# Reshaping a minibinder against a bacterial sigma factor

Our target was an RNA polymerase sigma factor from Paenibacillaceae, one of the proteins that direct bacterial RNA polymerase to promoters. The site was a largely helical surface with adjoining loops, where nonpolar side chains lay among several arginines.

The target sequence, possibly only part of the protein: MDNDIEIVERILNGDKQAFAQIIDKYKGRVFALLRRMLGHSPDTQDIAQEVFIKAYNHLNEYTPGHSFSAWLYRIAANRCIDELRKRKRRPDITGFDAEFMQGETPETAYLEKERREALEQRIMELDQSQRAVFVMRYVQHLSYQEIAERLSVPISTVQMRLYRARQKLRESMSNSGVEGEFIYEVRQS

The starting binder, 65 residues long: MTKEEIEVYLYIYSSFLIDNGEDIDDDEVLKNMYDYIVDSTDGKFSEHMSFEEFKNYVKYFAESQ

Predicted starting complex, target first:
């Protein structure tokens, strides 16, 4: 309805309640981006809240002439980077895991549940070796070298299994629309 | 910057461009975003990724959607 710059100007002129429009517009996007980068965890919800609190408190630093959503995503990116750095400094939790197992946040609504279930169905149709490397790479975020070491296979075997897994998922999901975020993440790593 | 940090910026801002329907075939759109990321990182991003590499990433990202 109103563009972001108009809403921001209202907030800066004293209409603090207008910030709720920013939260309503961006909360789903910010949460989805943070969840993709940081995983399904209760901390991701708290981190999303921190992003909006920081945006509100620093709103006067936004420079008109740049996209407001890009400015907001900069705050999200910086917080995401801070969290990734913290995780690397805590090696005693490396054996404790499964962002994969923490997909139980209730605010991710029925639409994301249905998409997740459809994707999970297609992943379960992969054979076991393809599924193992796919999960290690794209859910657990292990490198090709780490996967090869954990499975005691050459890196070339990891690459081939991931290629075949991606090919099969692409073919089976061409009409569904759940392909983009996971498959693209796979290709970039 | 680490590889992981670069990937956060690439993912977030590629997702932004696609989600907002920006014209990613318009080099000025991509240049404006690249410059914003470079400014946001005090120039560090450009030490690791050129504008041409950024363009290739965004277009590859879009084709994967």
């Amino acid at each position: 309805m109103d563009n972001d710059i108009e809403i921001v100007e209202r907030i800066l002129n004293g209409d603090k309640q207008a910030f709720a429009q920013i939260i309503d517009k961006y909360k789903g996007r910010v949460f989805a981006l943070l969840r993709r980068m940081l995983g399904h965890s209760p901390d991701t919800q708290d981190i999303a809240q921190e992003v909006f609190i920081k945006a509100y408190n620093h709103l006067n630093e936004y420079t008109p002439g740049h996209s407001f959503s890009a400015w907001l995503y900069r705050i999200a990116a910086n917080r995401c980077i801070d969290e990734l750095r913290k995780r690397k400094r805590r090696p005693d939790i490396t054996g404790f895991d499964a962002e994969f197992m923490q997909g139980e946040t209730p605010e991710t609504a029925y639409l994301e549940k249905e998409r997740r279930e459809a994707l999970e169905q297609r992943i379960m149709e992969l054979d076991q070796s393809q599924r193992a490397v796919f999960v290690m790479r794209y859910v657990q975020h292990l490198s090709y070298q780490e996967i090869a070491e954990r499975l005691s296979v050459p890196i070339s075997t990891v690459q081939m299994r991931l290629y075949r897994a991606r090919q099969k998922l692409r073919e089976s999901m061409s009409n569904s629309g759940v392909e983009g975020e996971f498959i693209y993440e796979v290709r970039q790593s | 910057m680490t590889k992981e940090e670069i990937e956060v910026y690439l993912y977030i801002y590629s997702s932004f461009l696609i989600d907002n329907g920006e014209d990613i075939d318009d080099d000025e759109v991509l240049k404006n975003m690249y410059d914003y990321i470079v400014d946001s990182t005090d120039g560090k991003f450009s030490e690791h990724m050129s504008f041409e590499e950024f363009k290739n990433y965004v277009k590859y990202f879009a084709e994967s959607q």

Every structure and outcome here was computed, and none was measured. At each step a script mutated the best design so far, which we will call the template. At the outset, the prediction could not place the binder on the target with any confidence.

## Step 1: Phe61Tyr

Phe61Tyr left the prediction about where it was. The mutation added a hydroxyl to a ring in the binder's fourth helix, but neither version had a reliable pose, so there were no contacts to interpret. The starting design remained the template.

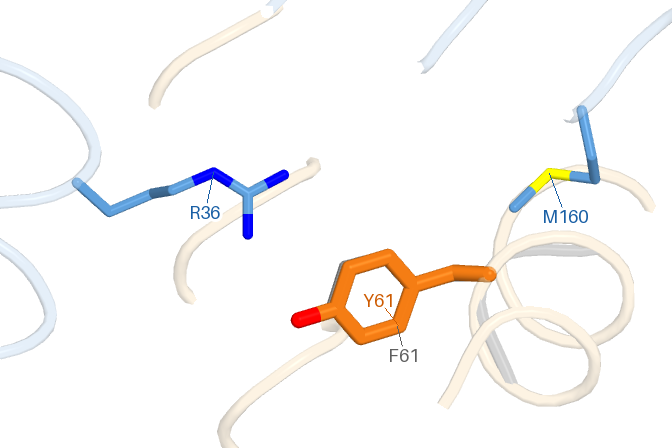
Phe61Tyr near target Arg36 and Met160, with the old binder laid onto the new pose, the old side chain in gray, the new one in orange and target residues in blue. In every panel, a dashed line is a polar contact in that particular model; the discussion ignores those that don't recur across predictions.

## Step 2: Phe16Leu

Phe16Leu was expected to enhance affinity greatly. The binder now took up a definite position, with Leu16 in its first helix resting against target Ser69, Ala70 and Tyr73. Leucine is smaller than phenylalanine and has no rigid ring, so it may have let the helix settle closer to this patch. This design became the template.

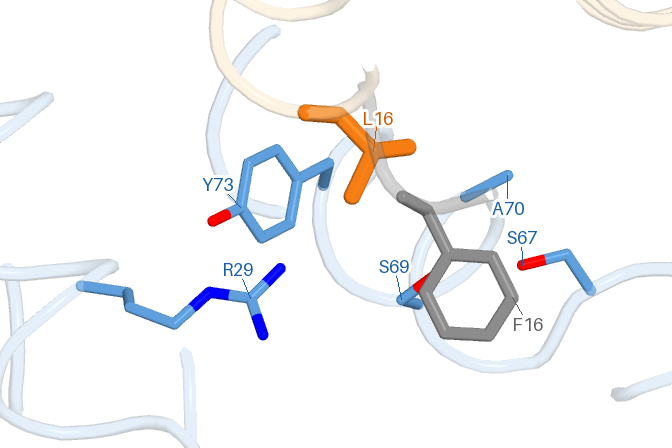
Phe16Leu with target Arg29, Ser67, Ser69, Ala70 and Tyr73.

## Step 3: Val8Leu/Tyr57Gln

Val8Leu/Tyr57Gln came out far behind in the prediction, and the complex lost its defined pose. Binder Val8 had nestled among target Met37, Ala77, Cys80 and Ile81, whereas Tyr57, in the fourth helix, had no consistent partner on the target. Leucine may have overfilled the valine's pocket, but losing the tyrosine could also have unsettled the binder's fold. Neither mutation was kept.

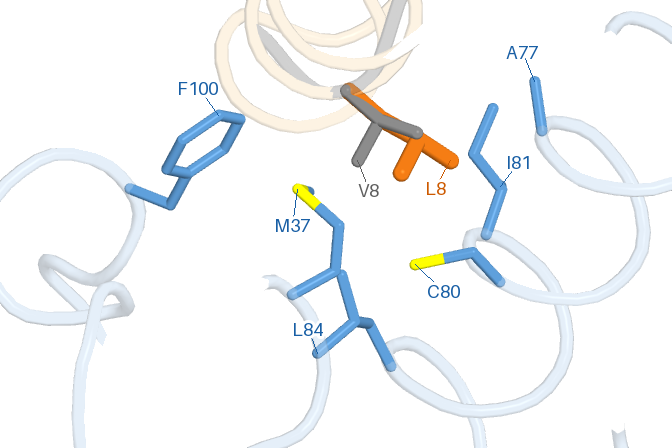
Val8Leu, laid onto the earlier pose, among target Met37, Ala77, Cys80, Ile81, Leu84 and Phe100.

## Step 4: Glu7Ile/Leu16Met

With Glu7Ile/Leu16Met, the modelled interaction was about as strong as before. Met16 covered the same target residues as leucine, which suggested that a flexible nonpolar chain also fitted there. Binder Glu7 had only grazed target Glu99, and isoleucine found no lasting contact.

As the pose shifted, binder Glu4 traded target Leu84 and Lys88 for Arg90 and Pro91, and binder Tyr11 met target Ile93, while binder Asp19 lost its salt bridge to target Arg29. Gains and losses may have cancelled, and the template stayed.

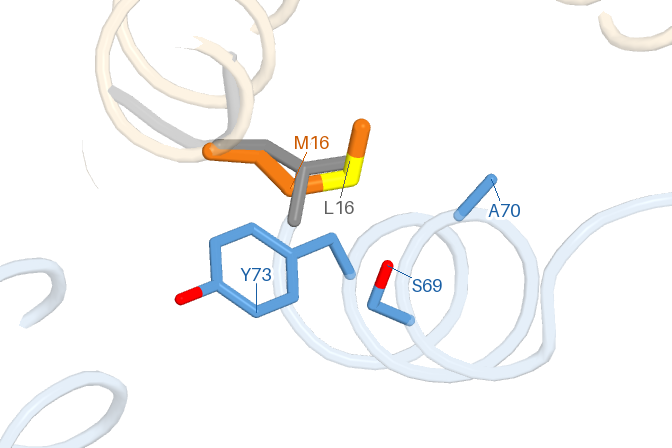
Leu16Met beside target Ser69, Ala70 and Tyr73, with the old binder laid onto the new pose.

## Step 5: Tyr60Phe

Tyr60Phe was neither superior nor inferior by the score. The tyrosine, in the binder's fourth helix, had made no stable contact with the target. In a shifted pose, phenylalanine leaned on target Arg166, but that extra contact brought no evident benefit, and we kept tyrosine.

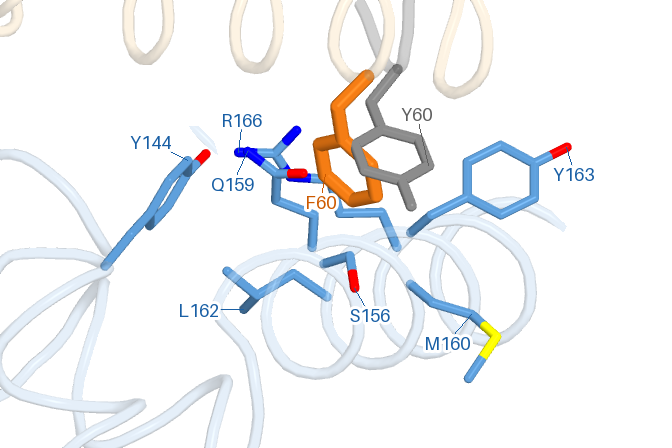
Tyr60Phe near target Tyr144, Gln159, Met160, Tyr163 and Arg166.

## Step 6: Glu5Leu/Ser64Phe

Glu5Leu/Ser64Phe made the modelled interaction much weaker, leaving no trustworthy pose. Binder Glu5, early in the first helix, had lain against target Ile81 and formed a salt bridge with target Arg85, a pairing that leucine cannot make. Ser64, near the binder's end, had no regular target contact. The missing charge was a plausible cause, though the new phenylalanine could have contributed. Both mutations were dropped.

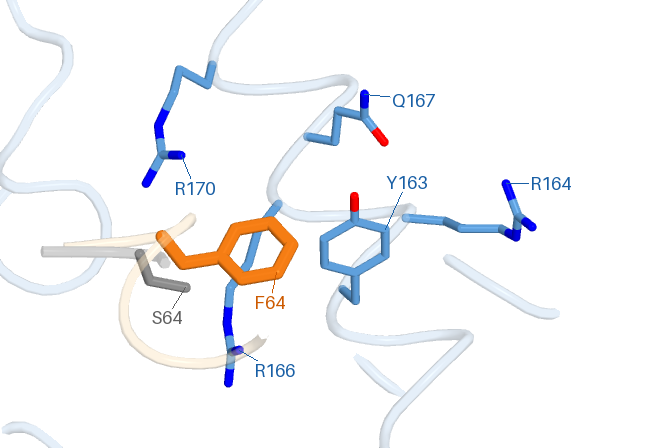
Ser64Phe near target Tyr163, Arg164, Arg166, Gln167 and Arg170.

## Step 7: Leu16His

Leu16His came out behind in the prediction. In a shifted pose, histidine still lay against target Ser69, Ala70 and Tyr73, and it even added hydrogen bonds to Ser69 and the backbone of Ala70. Such bonds do not necessarily repay the cost of taking a polar group out of water. Taken with phenylalanine and methionine, the result suggested that this patch preferred a nonpolar chain without a ring. Leucine stayed.

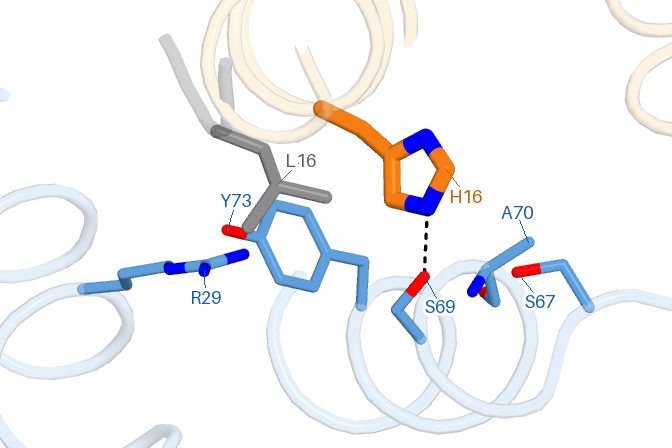
Leu16His with target Arg29, Ser67, Ser69, Ala70 and Tyr73.

## Step 8: Val8Tyr

Val8Tyr was expected to reduce affinity sharply. The binder could no longer be placed reliably, and this time position 8 alone was responsible. A large ring with a hydroxyl probably could not fit where valine had sat among target Met37, Ala77, Cys80 and Ile81. That also made crowding a more credible explanation for step 3, and the template retained valine.

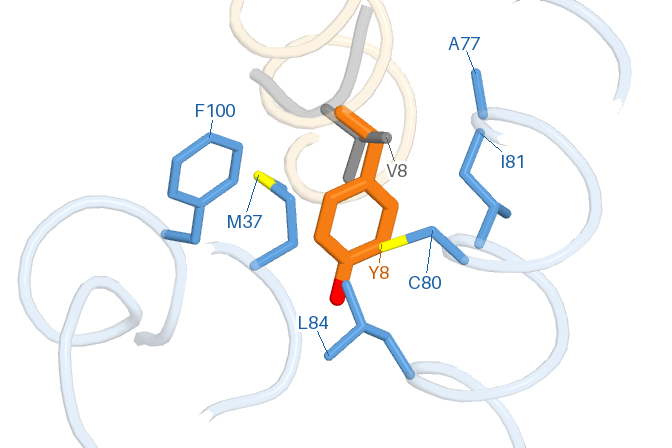
Val8Tyr, laid onto the earlier pose, among target Met37, Ala77, Cys80, Ile81, Leu84 and Phe100.

## Step 9: Tyr9Arg

Tyr9Arg finished roughly level with the template in the prediction. Binder Tyr9, in the first helix, had covered target Ala77 and Ile81 and hydrogen bonded to Asn78. Arginine, with its long stem and polar tip, preserved the Ile81 and Asn78 contacts, perhaps explaining the tolerance.

The pose moved, bringing binder Glu4 against target Arg90 but also putting binder Lys3 near that like charge. Glu4 lost its salt bridge to target Lys88, and binder Tyr13 let go of target Ala70. We did not carry arginine forward.

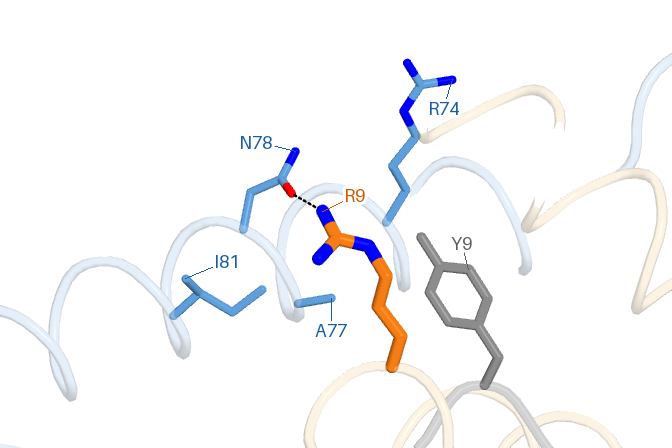
Tyr9Arg beside target Arg74, Ala77, Asn78 and Ile81.

## Step 10: Asp19Glu

With Asp19Glu, the modelled interaction got stronger. Late in the binder's first helix, aspartate had formed a salt bridge with target Arg29 and a hydrogen bond to target Tyr73. Glutamate kept both in an adjusted pose and also packed against Arg29. Its extra methylene probably let it lie along the arginine while still pairing charges. This became the new template.

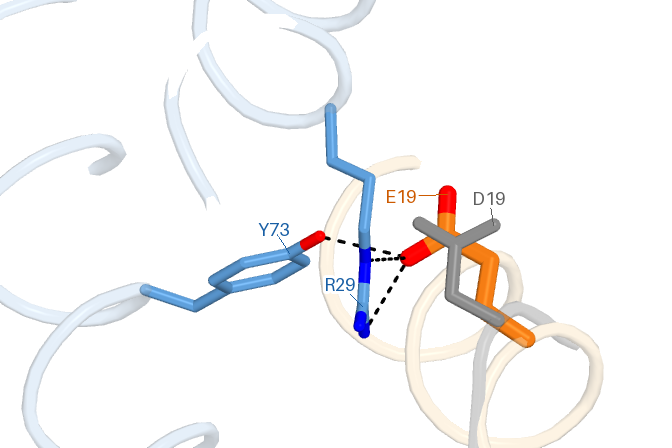
Asp19Glu with target Arg29 and Tyr73.

## Step 11: Glu63Tyr

Glu63Tyr was expected to leave affinity essentially unchanged. The glutamate, near the end of the binder's fourth helix, had no persistent target contact, and tyrosine merely brushed target Arg170 after a shift in pose. The position seemed too peripheral for a ring to help, so the template stood.

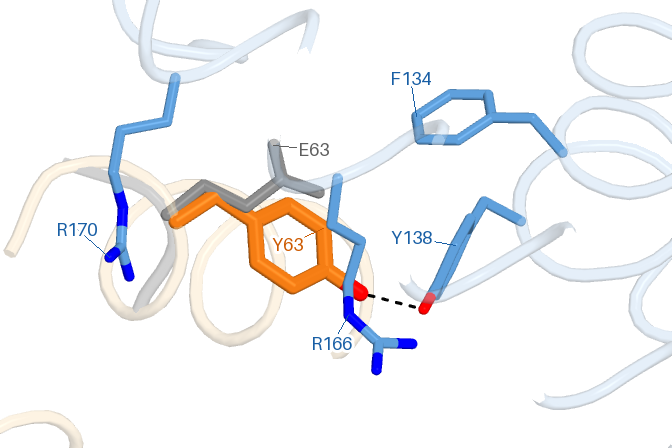
Glu63Tyr near target Phe134, Tyr138, Arg166 and Arg170, with the old binder laid onto the new pose.

## Step 12: Tyr13Asp/Glu53Gln

Tyr13Asp/Glu53Gln was markedly inferior by the score. Binder Tyr13, midway along the first helix, had packed against target Ala70 and Tyr73 and hydrogen bonded to the backbone of Ala70 and Arg74. In the altered pose, aspartate offered only a salt bridge to Arg74. Binder position 53, in the fourth helix, had no steady partner in either form. Losing the tyrosine's close fit was the likelier cause, although the pair did not isolate it. We kept neither mutation.

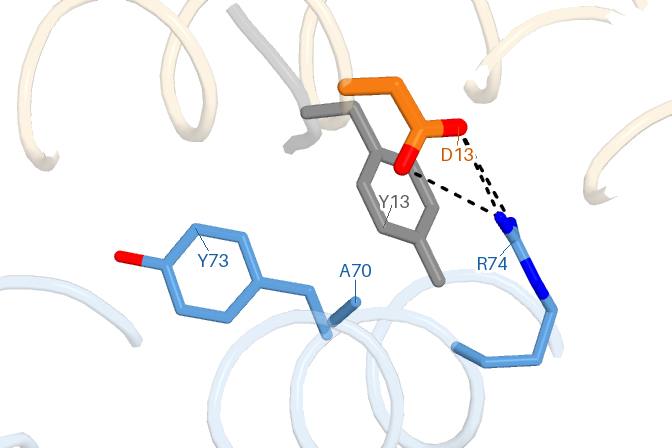
Tyr13Asp beside target Ala70, Tyr73 and Arg74.

## Step 13: Glu19Leu/Glu53Asp

For Glu19Leu/Glu53Asp, the prediction fell far behind the template and gave no dependable pose. Leucine could reproduce neither binder Glu19's salt bridge with target Arg29 nor its hydrogen bond to target Tyr73. Binder Glu53 had made no consistent target contact, so suspicion fell mainly on position 19, though an effect of Asp53 on the fold remained possible. Both were discarded.

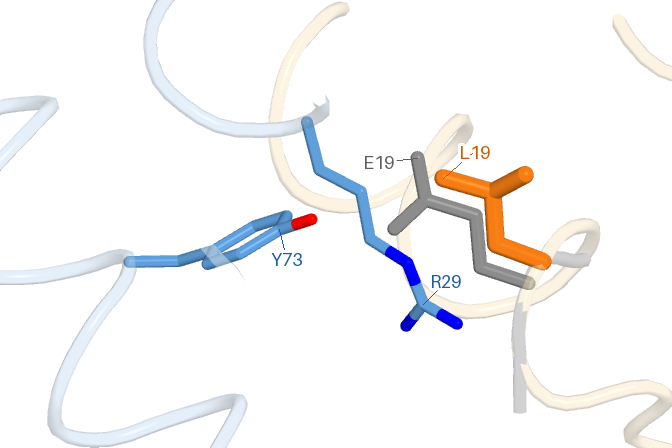
Glu19Leu with target Arg29 and Tyr73.

## Step 14: Tyr36Asp

The modelled interaction became far weaker with Tyr36Asp. From the binder's second helix, Tyr36 had rested on target His66 and Ala70, whereas aspartate only skimmed target Arg74. The binder shifted, and although its Asn20 met target Met1, its Tyr13 lost target Ala70 and its Glu4 lost target Leu84. The ring had probably helped hold the first helix in place as well as supplying its own contacts. Tyrosine remained.

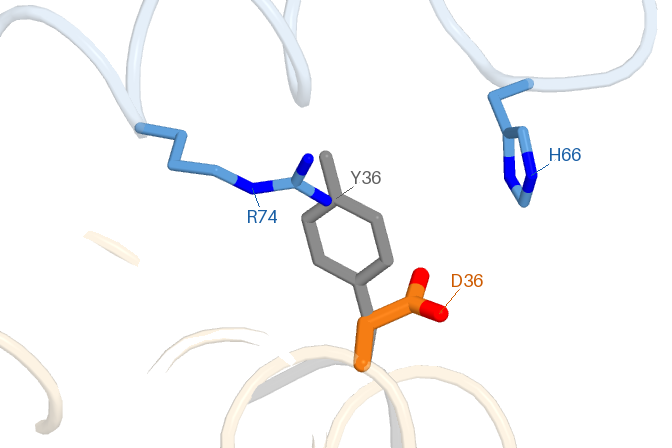
Tyr36Asp near target His66 and Arg74, with the old binder laid onto the new pose.

## Step 15: Asn32Gln

Asn32Gln made no real difference to predicted affinity. The pose moved, but neither amide at this position in the binder's second helix engaged the target consistently. The added length apparently had nothing to reach, and the template was unchanged.

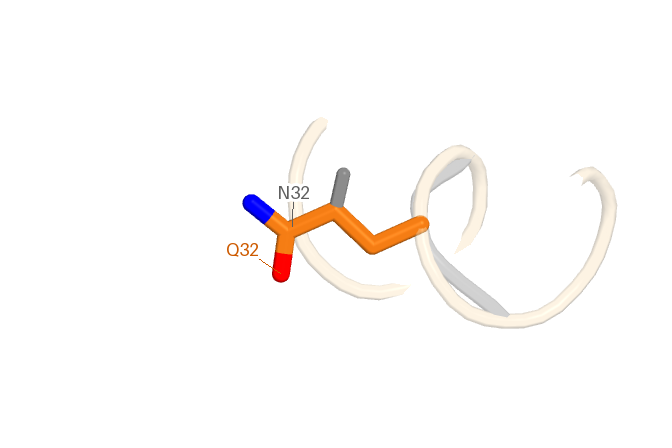
Asn32Gln, with the old binder laid onto the new pose and no target residue close enough to draw.

## Step 16: Glu5Tyr

Glu5Tyr was expected to reduce affinity. Tyrosine maintained the contact with target Ile81 but gave up the salt bridge to target Arg85, and binder Glu4 slipped off target Leu84 as the pose changed. This single mutation supported the suspicion from step 6 that position 5 benefited from a negative charge. It was not adopted.

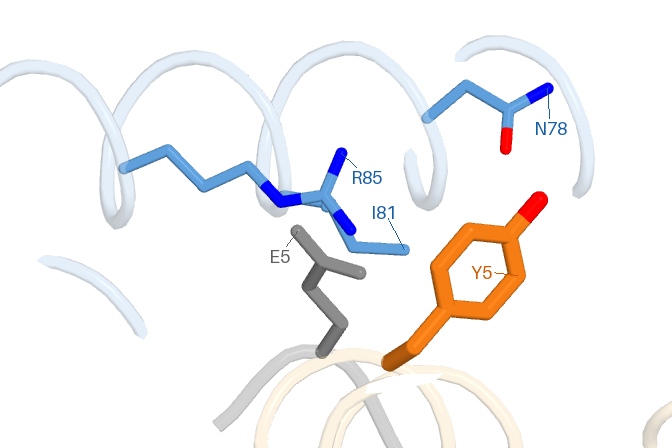
Glu5Tyr beside target Asn78, Ile81 and Arg85.

## Step 17: Tyr36Phe/Tyr60Phe

Tyr36Phe/Tyr60Phe roughly tied with the template by the score. In a shifted pose, binder Phe36 held on to target Ala70 and exchanged His66 for Arg74. Binder position 60, which in this template lay on target Gln159 and Met160, moved to Phe134 and Tyr138. Set beside step 14, this suggested that the ring at position 36 mattered more than its hydroxyl. Both tyrosines stayed.

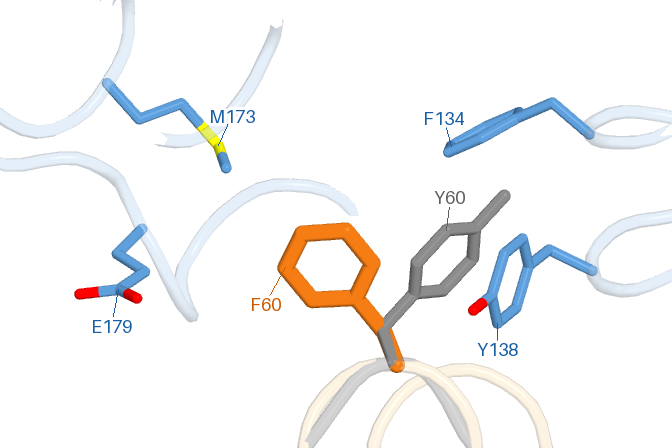
Tyr60Phe near target Phe134, Tyr138, Met173 and Glu179, with the old binder laid onto the new pose.

## Step 18: Glu5Asp/Ser15Met

Glu5Asp/Ser15Met came out ahead in the prediction. Binder Asp5 preserved both the contact with target Ile81 and the salt bridge to Arg85. Farther along the first helix, Ser15 had hardly reached target Leu33, whereas the longer, nonpolar methionine packed against it. With the accompanying shift, binder Tyr13 gained packing on target Arg74, and binder Glu4 left target Leu84. The Leu33 contact was an attractive explanation, but neither mutation was tested alone. Both were carried forward.

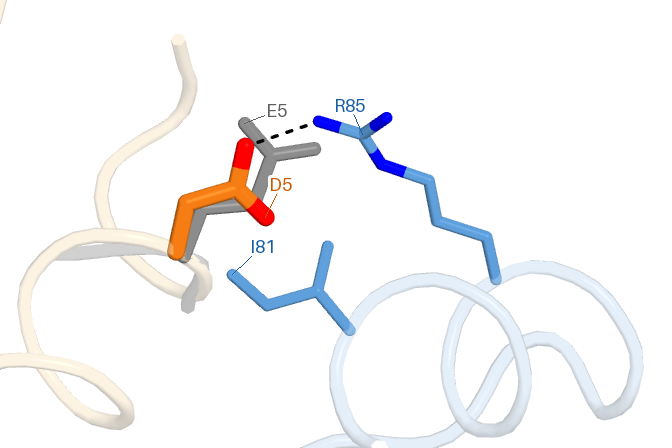
Glu5Asp with target Ile81 and Arg85.

## What this target wanted from a binder

The best design overall carried Glu5Asp/Ser15Met/Phe16Leu/Asp19Glu. It was far superior to the start by the score, and its interface was predicted with confidence.

Its sequence: MTKEDIEVYLYIYSMLLIENGEDIDDDEVLKNMYDYIVDSTDGKFSEHMSFEEFKNYVKYFAESQ

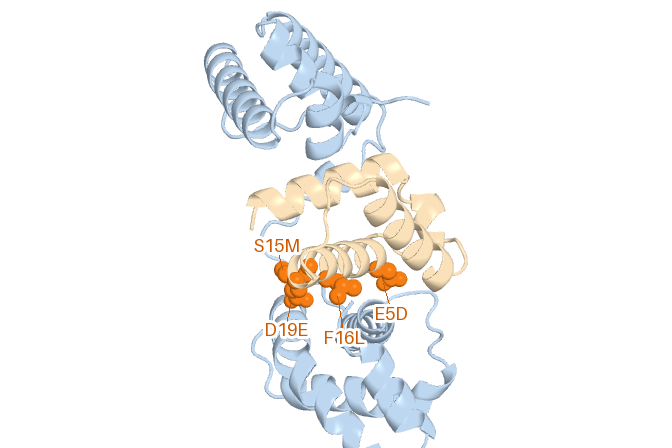
The final complex, with the target in pale blue, the binder in pale orange and the side chains that differ from the start as orange spheres.

The predictions favored an interface carried by the binder's first helix, with a closely fitted nonpolar center. That meant a small valine at position 8, against target Met37, Ala77, Cys80 and Ile81, and leucine or apparently methionine at 16, against target Ser69, Ala70 and Tyr73. Binder Tyr11, Ile12 and Met15 gathered around target Leu33, although their individual contributions were not isolated.

Around this center, the predictions favored tyrosine at binder position 13 for packing and backbone hydrogen bonds, and an aromatic ring at 36 over target Ala70. Position 9 accepted tyrosine or arginine, each reaching target Asn78 and Ile81. Toward the ends of the helix, acids suited the target's arginines: aspartate or glutamate at 5 for Arg85, and preferably glutamate at 19 for Arg29. Binder Glu4 and Glu7 also paired with target Arg90 in the final model.

The predictions argued against extra bulk at 8, rings at 16, and aspartate in place of the ring at 36. Less directly, they also disfavored aspartate at 13 and the removal of the acids at 5 and 19. Substitutions at binder positions 32, 60 and 63 offered little. Here, a new hydrogen bond or salt bridge did not make up for what a well-fitted side chain had provided.